# An antibody Fv against a carboxymuconolactone decarboxylase-like protein

The starting design was an antibody Fv set against a helical face of its target, a carboxymuconolactone decarboxylase-like domain-containing protein from unclassified Betaproteobacteria.

Target: MEYEERIKRGYDICNQLGRHTSEHQRELYPELHALTIGHLFGDIWSRPHLSLREREMITLATNIALARPVGNHSHYRSAMKLGISKEQIMELIIQVGHYAGWPTIALAARQFAEVLKEDAEQDKGPSSYR

Starting design: VH: EVQLVESGGGLVQPKGSLKLSCAASGFTFDDYSMNWVRQAPGKGLEWVARIYSKADNYVTYYADSVKDRFTISRDDSQSMLYLQMNNLKTEDTAMYYCVRRNFAYWGQGTSVTVSS VL: DIQMTQSPASLSASVGETVTITCRASGNLLVYIAWFQQKQGKSPQLLVYNAFSLADGVPSRFSGSGSGTQYSLKINSLQPEDFGSYYCQHDYNIPRTFGGGTKLEIK

Backbone model:
């Protein structure tokens, strides 16, 4: 009952973010998937006082500052789905990079350019949770 | 309306081969993983094989009972799912169902009989 | 591989009775279990998914329950159209496995 509600809430959040989950990875790592959907999205991203937009900007900033080699492509797409403009995303990269170091700007800008190129090619994966 | 229509079943001798087809309509076939499930006469349901969508690189999995003898494949341009069955055994005798990802949609099945 | 043990294998009941069918999994399913009805000569039809959720068009007299390794399907106030075979299936990982089935017969 409580677990079911957390999972449902997590899927609703993911749908609002436009996030796709690999069905294959869910079936390979079902316990990790359940923690991601139920806890990360269902318990943390659903909390009050910060909007999804604010949470997405904080998440992007964290991943950029730590120079994460993977994981940001989906967050750039989610940011744009939430109405964060391309110009605002570039400002976020500039702001974070000037505290985290110039090499992080290069990595983040490349990752964002890859997302913009993929969107122009209209990459359309399946709807993630149905 | 989602529809799945299997074909290609029939009578075949042991060690023979048969290719099943499933024509899909009423949904965006390219977006869905697809399954084959079988049911021997008077017995329960057995999952046979799964093929993932393009988004998951068309990865395939097989039940141990059919591994290395059966090949699942798909043609997204024609919305078709296939099951190539080689080296058939009498225990492969069953109704074979085409099943969409979430198992909410099943075809009507095609019958395969392996008998000498 | 996760094994599904379904019980009972057969069940006789009268119209209007309430019955319960149980599945035990060899590992935690995290509510990734579905229930199917199969009438003689027909393909299976989804009744319940994610342990608790009714598929579209399924009457409210059907309900799913359970957690962890043990799950149940309950049918309240049996109707003549409810007689047939019932299967559980986990949707946790690959390979998918079904329970052995429960044949529900009119008494």
């Amino acid at each position: 009952m409580e677990y079911e509600e957390r999972i449902k809430r997590g899927y609703d959040i993911c749908n609002q973010l436009g996030r796709h989950t690999s069905e294959h990875q869910r079936e390979l790592y079902p316990e990790l998937h359940a923690l991601t959907i139920g806890h990360l999205f269902g318990d943390i991203w659903s909390r009050p006082h910060l909007s999804l937009r604010e949470r997405e900007m904080i998440t992007l900033a964290t991943n950029i500052a730590l120079a994460r080699p993977v994981g940001n492509h989906s967050h750039y797409r989610s940011a744009m789905k939430l109405g964060i403009s391309k110009e605002q995303i570039m400002e976020l990269i500039i702001q974070v990079g000037h505290y985290a170091g110039w090499p992080t700007i290069a990595l983040a800008a490349r990752q964002f350019a890859e997302v913009l190129k993929e969107d122009a090619e209209q990459d359309k994966g399946p709807s993630s949770y149905r | 309306e989602v529809q799945l229509v299997e074909s290609g079943g029939g009578l075949v001798q042991p060690k023979g081969s048969l290719k099943l087809s499933c024509a899909a309509s009423g949904f965006t076939f390219d977006d869905y993983s697809m399954n084959w499930v079988r049911q021997a006469p008077g017995k329960g349901l057995e999952w046979v094989a799964r093929i993932y969508s393009k988004a998951d690189n068309y990865v395939t999995y097989y039940a141990d009972s059919v591994k290395d003898r059966f090949t699942i494949s798909r043609d997204d341009s024609q919305s078709m799912l296939y099951l190539q069955m080689n080296n058939l055994k009498t225990e492969d005798t069953a109704m074979y169902y085409c099943v969409r990802r979430n198992f909410a949609y099943w075809g009507q099945g095609t019958s395969v009989t392996v008998s000498s | 591989d996760i094994q599904m043990t379904q019980s009972p294998a057969s069940l006789s009941a009268s119209v209007g009775e309430t019955v319960t069918i149980t599945c035990r999994a060899s590992g935690n399913l995290l509510v990734y279990i579905a229930w199917f009805q199969q009438k003689q000569g027909k393909s299976p039809q989804l009744l319940v998914y994610n342990a608790f959720s009714l598929a579209d068009g399924v009457p409210s007299r059907f309900s799913g329950s359970g957690s962890g390794t043990q799950y149940s399907l309950k049918i309240n106030s049996l109707q003549p159209e409810d007689f047939g075979s019932y299967y559980c299936q986990h949707d946790y990982n690959i390979p998918r496995t079904f329970g052995g089935g429960t044949k529900l017969e009119i008494k």

Numbering runs sequentially along each chain, without an antibody numbering scheme. All structures and effects described here come from computational prediction, not measurement.

Heavy-chain Arg50 formed salt bridges with target Glu23 and Glu27, and heavy-chain Tyr52, Asp56, Val59 and Tyr61 surrounded target His24. Light-chain Asp91 paired with target Arg26, and light-chain Arg96 with target Glu27. Farther along, light-chain Val31 and Phe52 rested on target Tyr3 and Glu4, respectively, while heavy-chain Arg101 reached the target's C-terminal tail.

## The His24 patch and the target's first helix

Heavy-chain Tyr52Gln + Asp56His with light-chain Phe52Tyr was predicted to impair binding relative to the start. Heavy-chain Tyr52 had hydrogen-bonded to target Glu27, and heavy-chain Asp56 to target Ser22 and the backbone of Glu23 and His24. Disturbing that network may have been costly, but the variant could not be placed reliably.

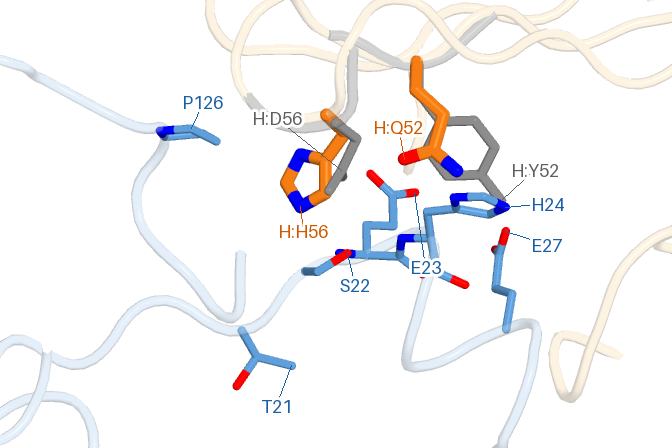
Heavy-chain Asp56His + Tyr52Gln, laid onto the earlier pose near target Ser22, Glu23, His24 and Glu27, with old side chains gray, new ones orange and target residues blue. These views use one predicted model apiece and draw its polar contacts as dashes; the text goes by what most predictions agree on, which may be fewer bonds.

Light-chain Val31His + Asp91Asn was predicted to bind far more tightly and became the running best. Valine had touched only target Tyr3, whereas histidine hydrogen-bonded to Tyr3 and Tyr11 and also lay against Ile7 and Ala34. Light-chain Asn91 kept a backbone hydrogen bond to target Arg26, giving up the salt bridge but removing a negative charge beside target Glu27. Both the better-filled site and the reduced repulsion may have contributed.

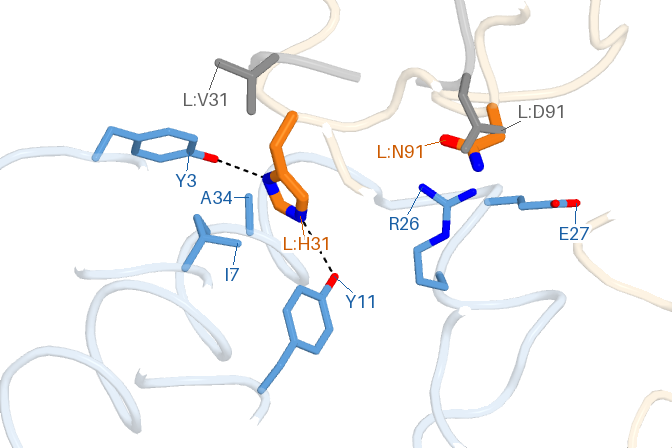
Light-chain Val31His + Asp91Asn with target Tyr3, Ile7, Tyr11, Arg26, Glu27 and Ala34.

Heavy-chain Ser33Asp + Tyr52Thr with light-chain Ala55Ile + Asp56Asn was predicted to bind more weakly than the running best. Heavy-chain Asp33 lost serine's hydrogen bond to target Glu23, and the short threonine reached target His24 but no longer Glu23 or Glu27. Light-chain Ile55 only grazed the tail, and light-chain Asn56 lost aspartate's bonds to target Tyr129 and Arg130.

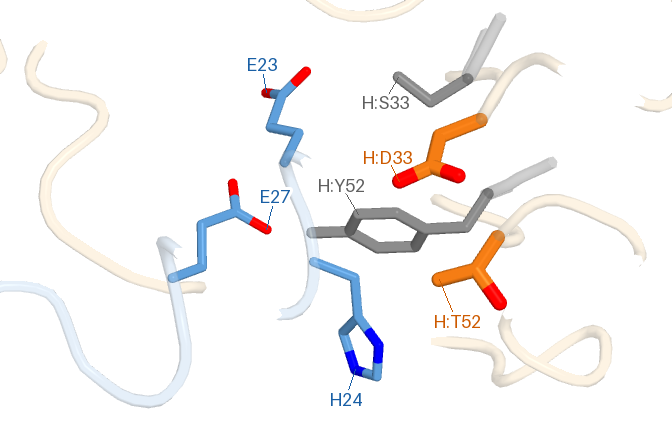
Heavy-chain Tyr52Thr + Ser33Asp beside target Glu23, His24 and Glu27.

Heavy-chain Tyr52Phe with light-chain Ser53Asp was predicted to impair binding. Phenylalanine still covered target Glu23 and His24 but could not hydrogen-bond to Glu27. Light-chain position 53 went from brushing target Lys8 to making no stable contact. The missing hydroxyl is the likelier cause, though it was not tested alone.

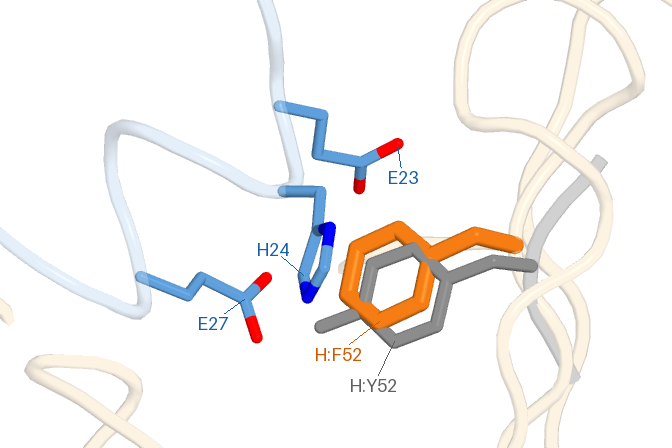
Heavy-chain Tyr52Phe against target Glu23, His24 and Glu27.

For heavy-chain Arg101Gly with light-chain His31Lys, the prediction was much weaker binding. Glycine gave up arginine's contacts with target Pro126 and Ser127 and scarcely reached Glu23. Lysine found a salt bridge with target Glu4 but left Ile7, Tyr11 and Ala34, and the Fv shifted. The new charge pair evidently did not offset these losses.

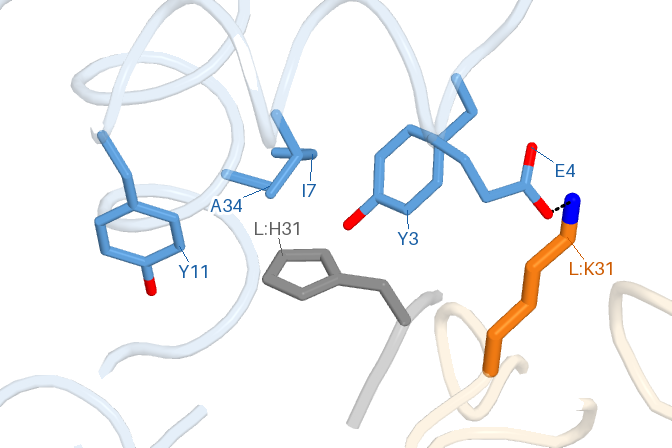
Light-chain His31Lys among target Tyr3, Glu4, Ile7, Tyr11 and Ala34.

## The Arg26–Ala34 stretch and the C-terminal tail

Light-chain Leu30Gly + Asp56Leu + Tyr92Leu + Ile94Pro was predicted to bind more weakly. Light-chain Leu92 still lay on target Pro30 but lacked tyrosine's hydrogen bond to Glu31, and the glycine lost its packing on that same glutamate. Light-chain Leu56 could not keep the polar bonds to target Tyr129 and Arg130, and the proline drew back from target Glu27.

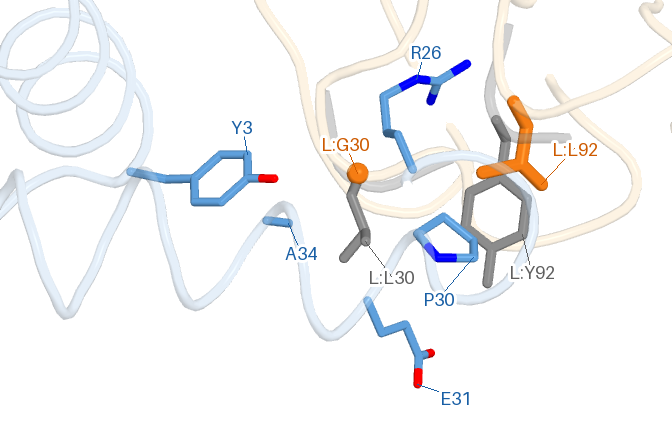
Light-chain Tyr92Leu + Leu30Gly near target Tyr3, Arg26, Pro30 and Glu31.

Heavy-chain Arg101Gln with light-chain Tyr49Trp + Tyr92Leu was predicted to impair binding severely. Glutamine stayed against target Glu23 but let go of Pro126 and Ser127. Light-chain Leu92 bonded to neither target Arg26 nor Glu31, while tryptophan simply took over tyrosine's contact with target Tyr129. Arginine's length and charge may suit a position between an acidic helix and the tail.

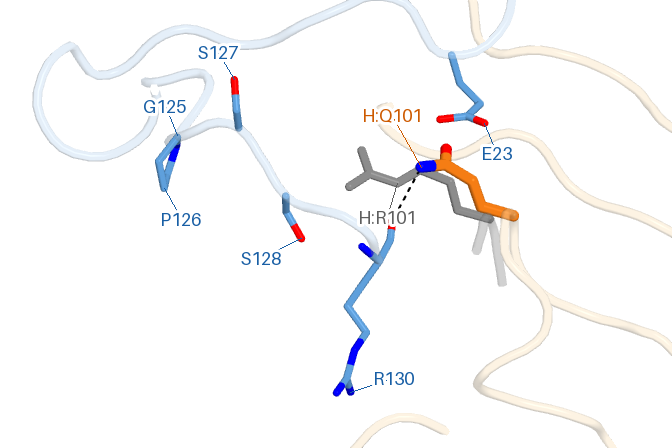
Heavy-chain Arg101Gln with target Glu23, Pro126, Ser127 and Arg130.

Heavy-chain Tyr52Arg + Asn102His with light-chain Tyr32Ala was predicted to bind far more weakly. No dependable pose emerged, so only the old contacts offer clues. Light-chain Tyr32 had lain across target Arg26, Pro30 and Ala34, hydrogen-bonding to His33 and the helix backbone, a role alanine could hardly fill. The heavy-chain substitutions also replaced partners of target Glu27 and Ser128.

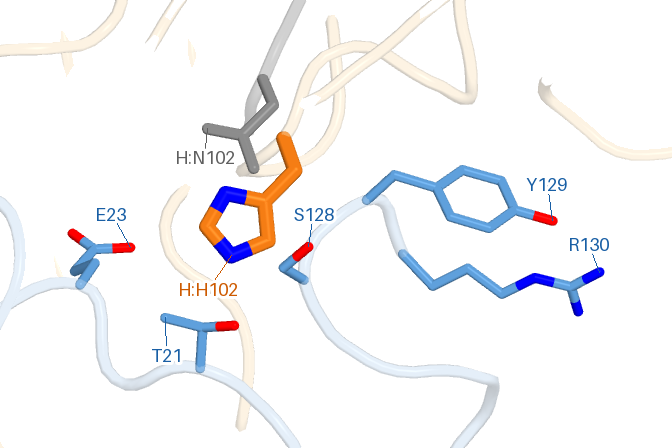
Heavy-chain Asn102His near target Glu23, Ser128, Tyr129 and Arg130.

With heavy-chain Val59Ser and light-chain Phe52Arg + Tyr92Trp + Arg96Glu, predicted binding fell sharply. The Fv's position was uncertain. Light-chain Arg96 had formed a salt bridge with target Glu27, so glutamate there would probably be repelled. The other replaced side chains had packed against target His24, Tyr3, Glu4 and Pro30.

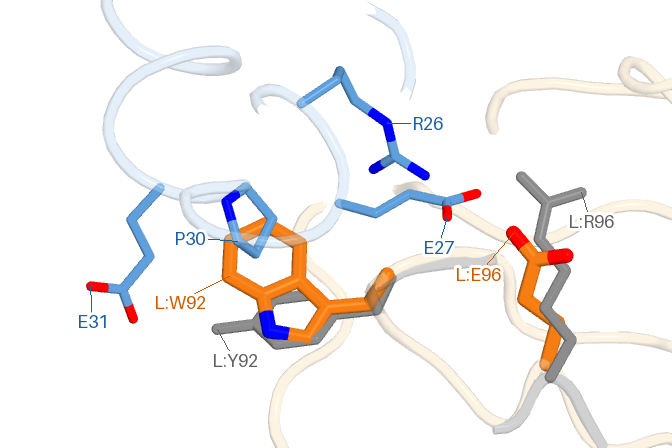
Light-chain Tyr92Trp + Arg96Glu, laid onto the earlier pose beside target Arg26, Glu27, Pro30 and Glu31.

Light-chain Leu30Arg + Tyr92Arg was predicted to impair binding greatly. Both original residues had touched target Glu31, which might seem to invite positive charge, yet the variant had no well-defined binding position. Flexible arginines may be poor substitutes for the leucine and for the ring on target Pro30, especially with target Arg26 nearby.

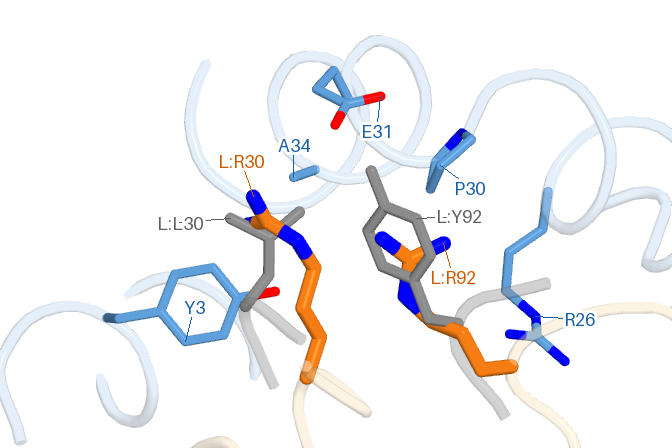
Light-chain Leu30Arg + Tyr92Arg near target Arg26, Pro30 and Glu31.

Light-chain Leu30Asn + Asn50Met + Arg96Tyr was predicted to bind much more weakly. The original side chains had contacted target Glu31, Tyr11 and Glu27, respectively. With no trustworthy model of the new complex, the contacts do not reveal which substitution mattered.

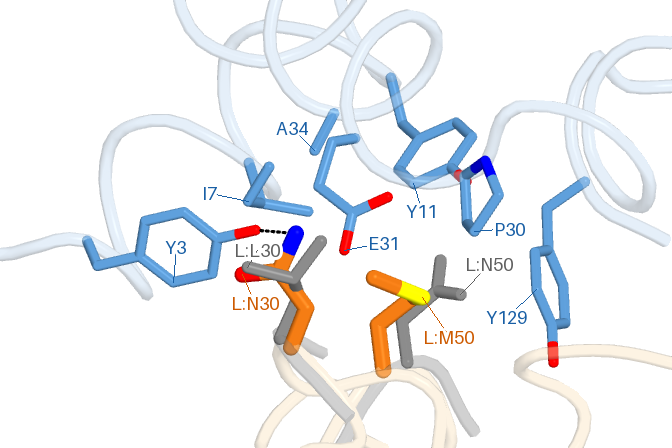
Light-chain Leu30Asn + Asn50Met near target Tyr3, Tyr11, Glu31 and Ala34.

Heavy-chain Ser33Pro with light-chain Tyr32Trp + Tyr92Asp brought a large predicted loss of binding, and its placement was unresolved. Proline has neither a hydroxyl nor a backbone NH to offer target Glu23. Tryptophan may not have fitted the site of light-chain Tyr32, and aspartate would bring a like charge toward target Glu31.

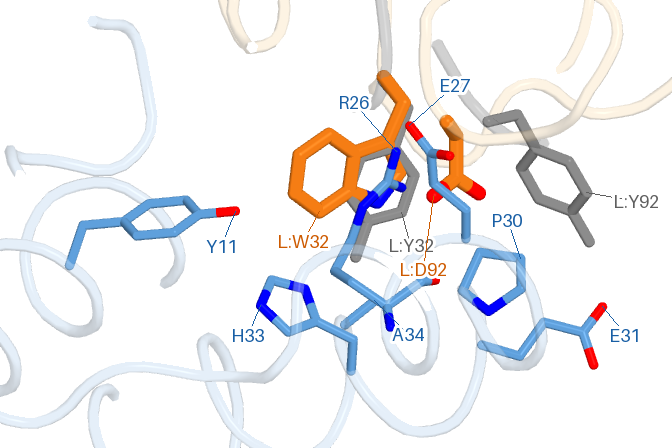
Light-chain Tyr32Trp + Tyr92Asp, laid onto the earlier pose along target Arg26, Pro30, Glu31, His33 and Ala34.

## Around Glu23, Glu27 and the interface edges

Heavy-chain Ser33Gly + Asn102Tyr with light-chain Phe52Trp was predicted to improve binding, and this variant became the running best. Glycine kept a hydrogen bond to target Glu23 through its backbone. Tyrosine packed against target Ser128 and Tyr129, giving up asparagine's bond to the Ser128 backbone. Tryptophan extended phenylalanine's contact with target Tyr3 and Glu4 to Ile7 and Lys8. The broader aromatic coverage plausibly helped, despite lost packing on target Pro126.

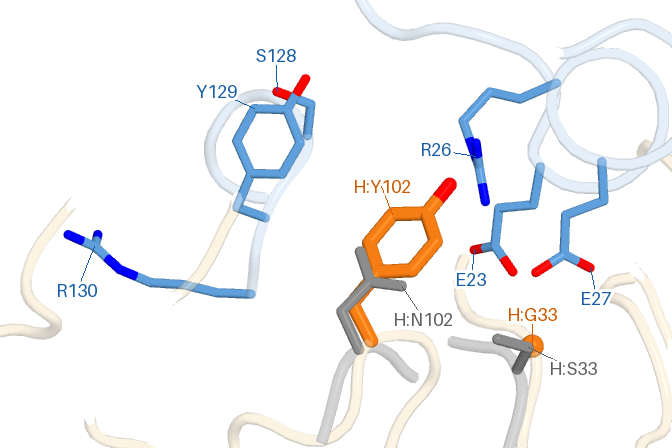
Heavy-chain Asn102Tyr + Ser33Gly with target Glu23, Glu27, Ser128 and Tyr129.

Heavy-chain Ala104Asp with light-chain Ser53Glu + Asn91Ser left predicted binding about the same, and the running best stood. Aspartate lost alanine's contact with target Arg130 and found no lasting partner, while glutamate merely brushed target Lys8, as serine had. Light-chain Ser91 preserved the bond to target Arg26, as expected for a backbone contact.

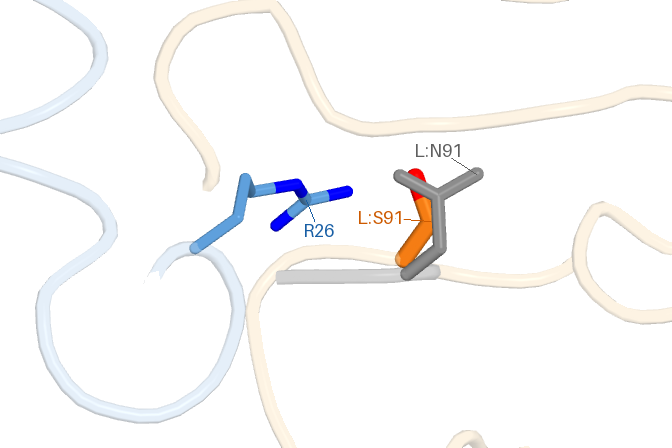
Light-chain Asn91Ser beside target Arg26.

Heavy-chain Gly33Arg + Tyr52Leu with light-chain His31Trp was predicted to bind far more weakly, and no convincing complex formed. Leucine could not reproduce the hydrogen bond to target Glu27. Arginine may have crowded the approach to target Glu23, and tryptophan may have been too large for histidine's place between target Tyr3 and Tyr11.

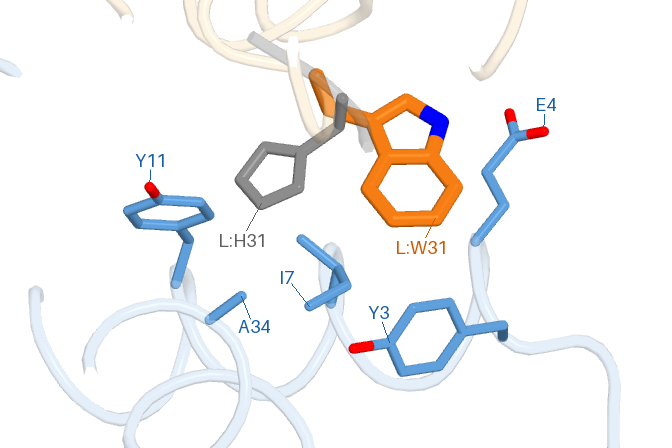
Light-chain His31Trp among target Tyr3, Ile7, Tyr11 and Ala34.

Heavy-chain Asp31Thr + Ala104Asp with light-chain Ile94Leu + Arg96Phe was predicted to bind more tightly and became the running best. Light-chain Phe96 traded a salt bridge with target Glu27 for packing and removed a positive charge beside target Arg26. Heavy-chain Tyr102 left the tail to lie against Arg26 and hydrogen-bond to Glu27. Heavy-chain Asp104 this time formed a salt bridge with target Arg130, so its role apparently depended on its surroundings. The threonine and leucine made only glancing contacts. The rearrangement around target Glu27 may explain the gain, but no substitution was isolated.

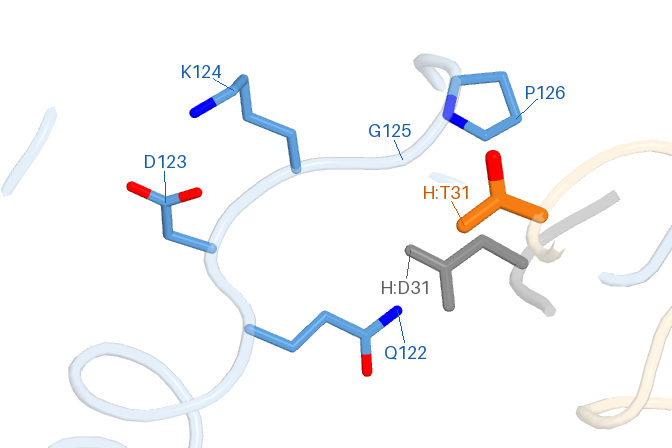
Heavy-chain Asp31Thr near target Asp123, Lys124, Gly125 and Pro126.

## What the target wants from a binder

That variant was the best overall, with a confidently modelled interface and far tighter predicted binding than the start. It carried heavy-chain Asp31Thr + Ser33Gly + Asn102Tyr + Ala104Asp and light-chain Val31His + Phe52Trp + Asp91Asn + Ile94Leu + Arg96Phe.

Final design: VH: EVQLVESGGGLVQPKGSLKLSCAASGFTFDTYGMNWVRQAPGKGLEWVARIYSKADNYVTYYADSVKDRFTISRDDSQSMLYLQMNNLKTEDTAMYYCVRRYFDYWGQGTSVTVSS VL: DIQMTQSPASLSASVGETVTITCRASGNLLHYIAWFQQKQGKSPQLLVYNAWSLADGVPSRFSGSGSGTQYSLKINSLQPEDFGSYYCQHNYNLPFTFGGGTKLEIK

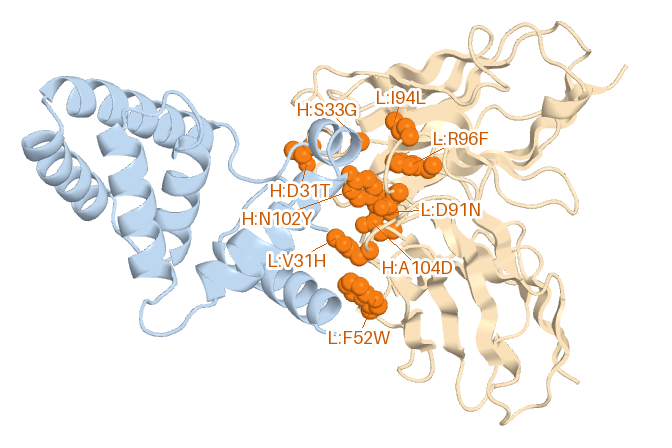
The final complex, with the target pale blue, the Fv pale orange and side chains that differ from the start as orange spheres.

Since substitutions always came in groups, each positional preference is an inference. On the target's first helix, the predictions favored a compact hydrogen-bonding ring, light-chain His31, between Tyr3 and Tyr11, and a broad aromatic, light-chain Trp52, over Tyr3 to Lys8. Along target Arg26 to Ala34, they favored light-chain Tyr32 and Tyr92, which combined packing with hydrogen bonds, and the hydrophobic light-chain Leu30.

Around target Glu23, His24 and Glu27, the favored heavy-chain residues were Arg50 and Arg101 for charge and reach, Tyr52 and Tyr102 for their rings and hydroxyls, Asp56 for hydrogen bonds, and a small residue at position 33. Neutral residues at light-chain positions 91 and 96 seemed to suit the adjacent, oppositely charged target Arg26 and Glu27. Acidic partners for target Arg130 looked useful but depended on context.

The predictions argued against replacing heavy-chain Tyr52 or light-chain Tyr32 and Tyr92, shortening heavy-chain Arg101, enlarging heavy-chain position 33 or light-chain His31, and trading a close-fitting side chain for a charge merely because an opposite charge lay nearby.